Student: The target is a DUF4268 domain-containing protein: MFSKAEAQQMKKEFWTSFAEAYPRKWMLYDTKIKDVTFKFYIDNKKAQVMLEIEPKDDEKRKIYFEKIESLKSILHEEFLPEAIFEKDYYLETGKAVSRIWVELIGISLYNMASWAMIFRFFSINMDAFERFFYEYEDYIKDLEINT

The starting minibinder is: ETELERVIDSFPDPAKVHSLVDMFLEANEDQKDDSEEVVQEAVDFLKPQLPDLSEADVREIARVALRFQKER

The two are predicted to dock like this:
Amino acid sequence: MFSKAEAQQMKKEFWTSFAEAYPRKWMLYDTKIKDVTFKFYIDNKKAQVMLEIEPKDDEKRKIYFEKIESLKSILHEEFLPEAIFEKDYYLETGKAVSRIWVELIGISLYNMASWAMIFRFFSINMDAFERFFYEYEDYIKDLEINT
Amino acid sequence: ETELERVIDSFPDPAKVHSLVDMFLEANEDQKDDSEEVVQEAVDFLKPQLPDLSEADVREIARVALRFQKER
Repeated sequence: MFSKAEAQQMKKEFWTSFAEAYPRKWMLYDTKIKDVTFKFYIDNKKAQVMLEIEPKDDEKRKIYFEKIESLKSILHEEFLPEAIFEKDYYLETGKAVSRIWVELIGISLYNMASWAMIFRFFSINMDAFERFFYEYEDYIKDLEINT
Repeated sequence: ETELERVIDSFPDPAKVHSLVDMFLEANEDQKDDSEEVVQEAVDFLKPQLPDLSEADVREIARVALRFQKER
């Protein structure tokens, strides 16, 4: 069992190793759409690559989600076949966000032997998700088209 | 464009610097302190991975990154 300090050190080593293996700029918070961000996630059971939609204005949140959901067939067929869509994902605070993600199980942050698999999963899927976003970003950004 | 992006883009190989800084911030997601003690910890983390940059340049990157994290 890891102490808090040991777990934090392992987390630092994990992210350093990922940055060394894949030294590129990921889009992350720089989508040019406020409160629409790409995220990596890792814990002791799963890794995820996700697009999270959390504008303060719930109507904007739903419009962005519905635009991306309207492209679901394209996303599944050409980019991320297993992407999961959740319009109303409730955080522990009770706040609703929207998420679209892919997930890898059977790995762990605390199992260094699984790190290479996690890095490959992150790299392949985030790259694919970003390519989808770049191709359709004008459509996603334009709230006037959906109203 | 953020100050962090502007500072990083001024260096050679900004993609590598972006990657390392973004992952440092992921590893330290709860850090909201930009004191000189925390800046030195960030320099100690980043400098070995950026051997071609001076310590002063790495320190500026670290300071701007920690300020960005504190403010978001």

Tutor: All structures and binding effects discussed here are predicted by computation, not measured in a laboratory.

Student: The first candidate carries E26K. The binder's Glu26, in helix 2, rests against target Trp15. What happens?

Tutor: The edit is predicted to improve binding, making this candidate the incumbent, the design that further edits build on. Lys26 still touches Trp15 and adds a hydrogen bond to the backbone of target Phe40. That bond, better packing or the removal of negative charge could contribute.

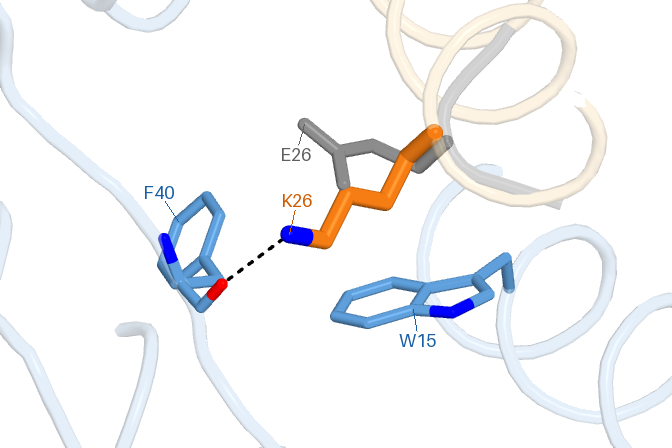
E26K beside target Trp15 and Phe40, with the old side chain gray, the new one orange and target residues blue. Dashes in these pictures mark polar contacts in a single prediction; the text goes by what most predictions agree on, which may be fewer bonds.

Student: In helix 3, binder Gln49 only grazes target Thr16 and Glu20. What about Q49R?

Tutor: It ranks higher and is kept. Arg49 lies against Thr16 and forms a salt bridge with Glu20, so fuller engagement of this polar patch probably helps.

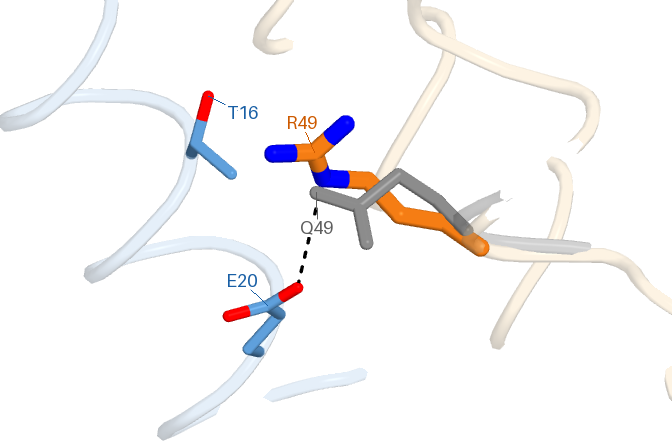
Q49R with target Thr16 and Glu20.

Student: Binder Phe68, in helix 4, leans on target Tyr29. How does F68W fare?

Tutor: It scores below the incumbent, so Phe68 stays. Tryptophan meets the same tyrosine, and the contacts don't explain the drop.

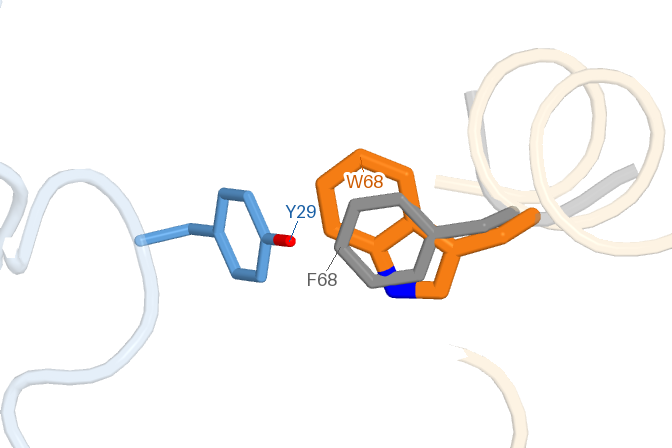
F68W with target Tyr29.

Student: And F24Y? Binder Phe24, in helix 2, has no lasting contact with the target.

Tutor: The predicted effect is positive, and the edit carries forward. Tyr24 makes no lasting contact either, but binder Ser19 now meets target Ala19, and binder Phe45 meets target Lys12. The benefit may be indirect, through how the helices settle.

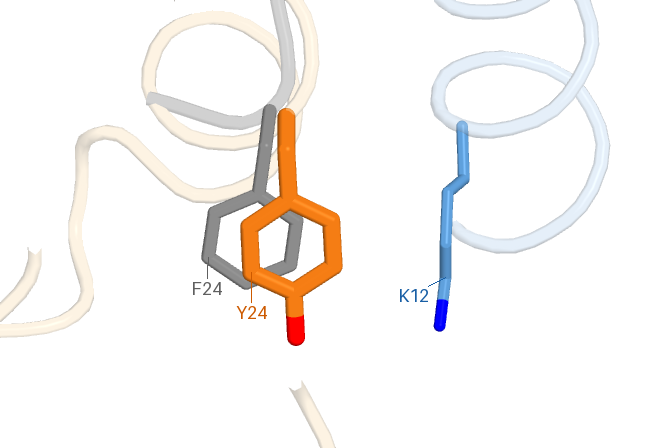
F24Y with target Lys12.

Student: Binder His18, also in helix 2, touches target Lys25. What does H18Y do?

Tutor: The ranking hardly moves, and His18 remains. Tyrosine also touches Lys25, suggesting that either ring serves.

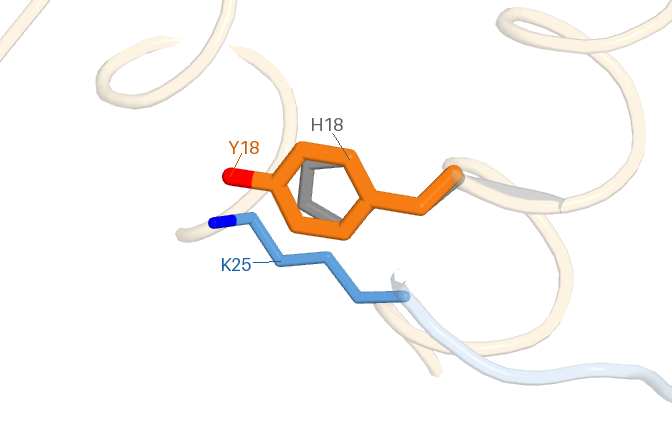
H18Y with target Lys25.

Student: R49H replaces the arginine that contacts target Thr16 and pairs with Glu20. How does it compare?

Tutor: It scores about level, so Arg49 stays. Histidine touches both residues and hydrogen-bonds to Glu20, which apparently substitutes for the salt bridge.

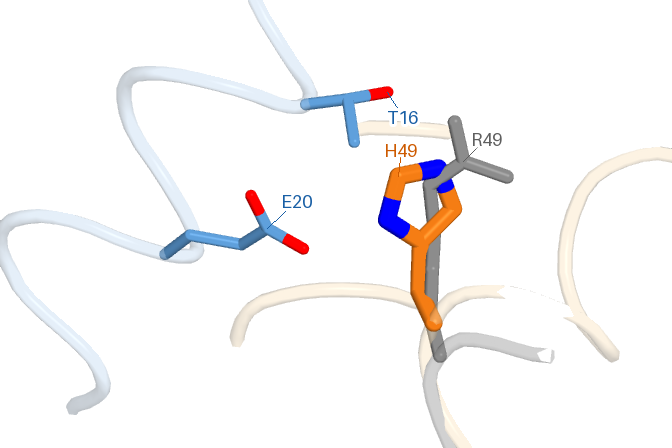
R49H with target Thr16 and Glu20.

Student: Binder Leu4, in helix 1, just brushes target Tyr29. What about L4M?

Tutor: The predicted effect is neutral, and Leu4 is retained. Methionine finds no consistent partner, although binder Ser19 gains contact with target Arg24. Position 4 seems peripheral.

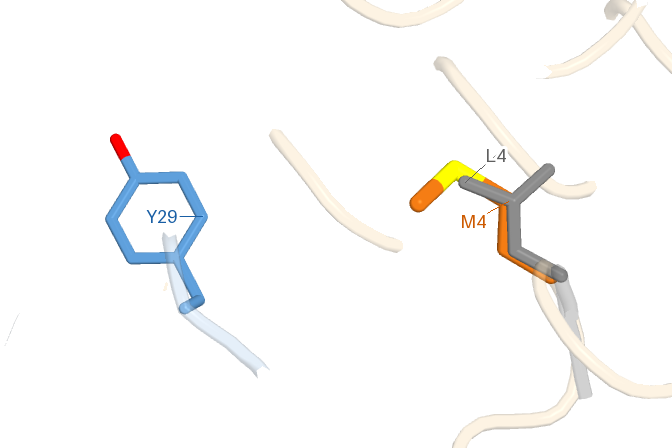
L4M with target Tyr29.

Student: K26I replaces the lysine that touches target Trp15 and bonds to the Phe40 backbone. What follows?

Tutor: It ranks about the same, leaving Lys26 in place. Isoleucine keeps the Trp15 contact without the hydrogen bond, so that bond looks dispensable, perhaps because nonpolar packing compensates.

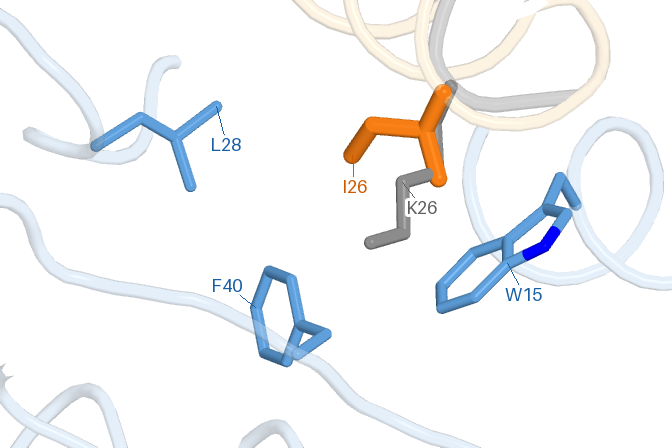
K26I with target Trp15, Leu28 and Phe40.

Student: Binder Leu20, in helix 2, sits against target Ala19. How does L20M do?

Tutor: It scores above the incumbent and replaces it. Met20 reaches target Thr16 and Glu20 as well as Ala19. Binder Ser19 gains contact with target Arg24, while binder Arg49 loses Thr16. The flexible, unbranched methionine probably follows the target helix more closely.

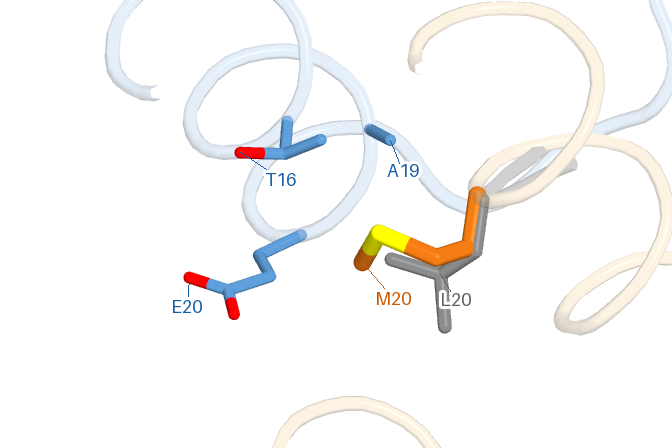
L20M with target Thr16, Ala19 and Glu20.

Student: In helix 3, binder Phe45 contacts target Lys12 and Thr16. What about F45W?

Tutor: This edit is predicted to stabilize the complex and is adopted. Trp45 spreads over target Gln9, Lys12 and Glu13 and hydrogen-bonds to Thr16. Its broader ring, with an NH donor that phenylalanine lacks, likely suits this polar surface.

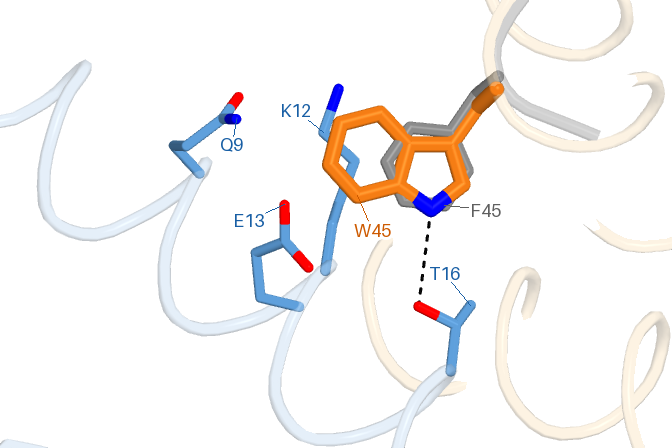
F45W with target Gln9, Lys12, Glu13 and Thr16.

Student: Binder Met23, in helix 2, nestles among target Trp15, Phe18, Ala19 and Phe40. What does M23I do?

Tutor: It ranks far lower, so Met23 stays. No reliable bound arrangement emerges, leaving no new contacts to interpret. Isoleucine is also hydrophobic, but it is shorter and branches near the backbone, so it may fit this aromatic cluster poorly.

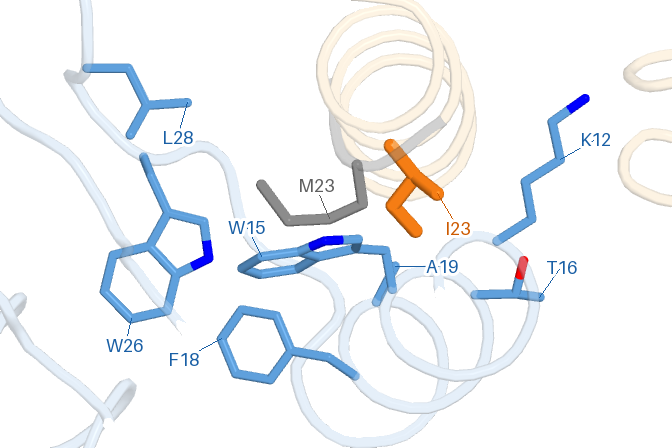
M23I with target residues including Trp15, Phe18 and Ala19.

Student: And K26V, again replacing the lysine that meets target Trp15 and the Phe40 backbone?

Tutor: It is predicted to impair binding severely and is dropped. Valine touches Trp15 but lacks the Phe40 bond. Binder Ala27 and Asn28 lose their hydrogen bonds to target Gln8, and binder Trp45 trades packing against target Gln9 for Thr16. Since isoleucine is tolerated, neither branching nor the missing Phe40 bond alone explains this. Valine may be too small to keep the region seated.

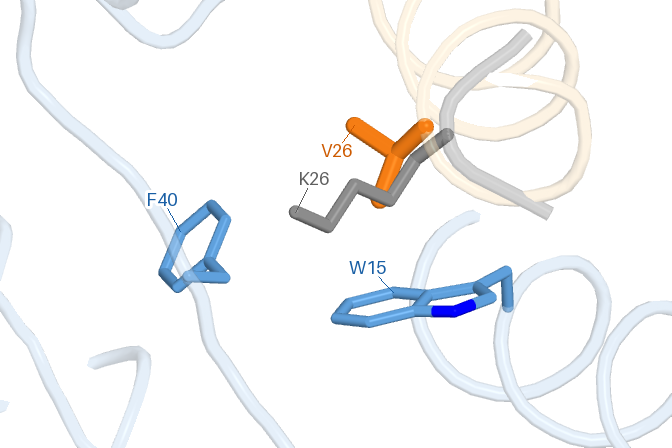
K26V with target Trp15 and Phe40.

Student: Binder Glu5, in helix 1, forms a salt bridge with target Lys25 but lies near the target's negatively charged Asp30. How does E5S fare?

Tutor: Predicted binding is essentially unchanged, and Glu5 remains. Serine only skims Lys25, and binder Arg72 loses contact with target Tyr29. Giving up an attraction and a repulsion together may roughly cancel out.

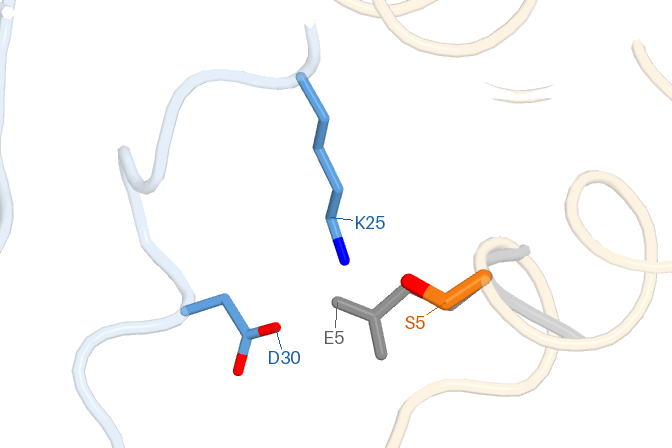
E5S with target Lys25 and Asp30.

Student: Binder Arg72, in the terminal loop, rests on target Tyr29. What about R72V?

Tutor: It ranks alongside the incumbent, which stands. Valine makes no persistent target contact, suggesting that the arginine's contribution is small.

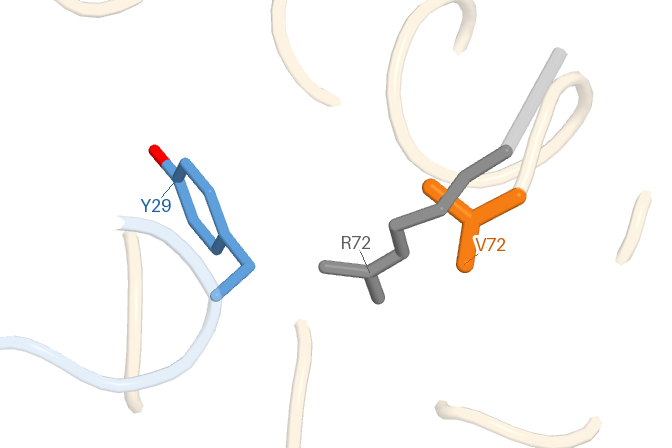
R72V with target Tyr29.

Student: Binder Ala27, in helix 2, lies against target Lys12 and Trp15, and its backbone hydrogen-bonds to target Gln8. What does A27E do?

Tutor: The predicted effect is strongly negative, so Ala27 is kept. The binder can no longer be placed on the target with confidence. Glutamate might seem a natural partner for Lys12, but there is probably no room for a larger, charged group.

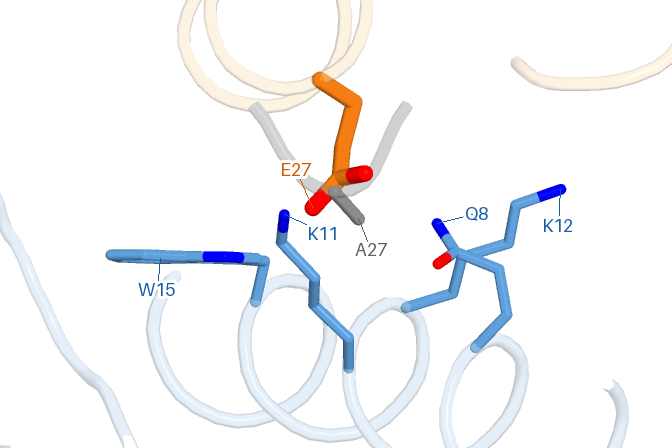
A27E with target Gln8, Lys11, Lys12 and Trp15.

Student: W45L replaces the tryptophan that covers target Gln9, Lys12 and Glu13 and bonds to Thr16. How does it compare?

Tutor: It is predicted to destabilize the complex, and Trp45 stays. Leucine touches just Lys12 and Thr16. Binder Arg49 gains a hydrogen bond to Thr16, but binder Glu5, Ser19 and Asn28 lose interactions with target Lys25, Ala19 and Gln8, respectively. The large ring may help position the wider interface.

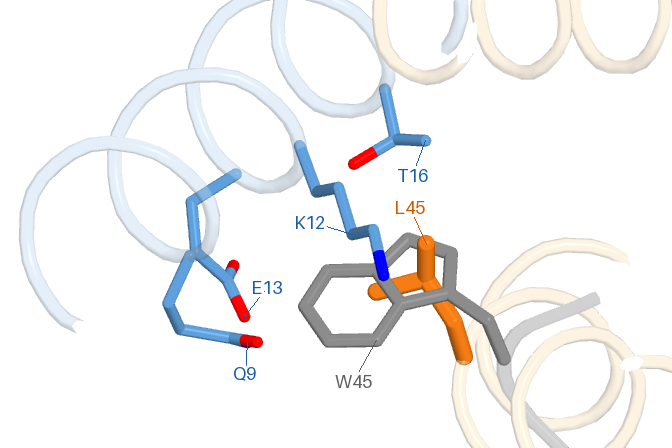
W45L with target Gln9, Lys12, Glu13 and Thr16.

Student: Which design ranks highest overall?

Tutor: The one combining E26K, Q49R, F24Y, L20M and F45W. It scores far above the start, with a confidently predicted interface: ETELERVIDSFPDPAKVHSMVDMYLKANEDQKDDSEEVVQEAVDWLKPRLPDLSEADVREIARVALRFQKER

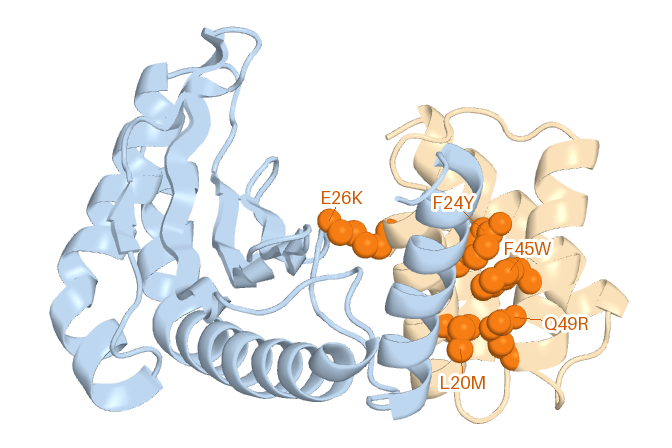
The final complex, with the target pale blue, the binder pale orange and side chains that differ from the start as orange spheres.

Student: What does this target want from a binder?

Tutor: The predictions favor an interface centered on binder helix 2, with flexible, hydrophobic Met23 among target Trp15, Phe18, Ala19 and Phe40, and small Ala27 against target Lys12 and Trp15. Binder position 26 appears to need enough hydrocarbon beside Trp15, which lysine or isoleucine supplies. Methionine is preferred at 20 for its reach, and tyrosine at 24, apparently indirectly.

On binder helix 3, they favor a broad, hydrogen-bonding tryptophan at 45, and arginine or histidine at 49 to engage the target's glutamates. In the final model, Arg49 pairs with target Glu13 rather than Glu20 and touches Thr16 again.

The edits at binder positions 4, 5, 18 and 72 make little predicted difference. The predictions argue against tryptophan at 68 and leucine at 45, and most strongly against isoleucine at 23, valine at 26 and glutamate at 27, all positions that face target Trp15.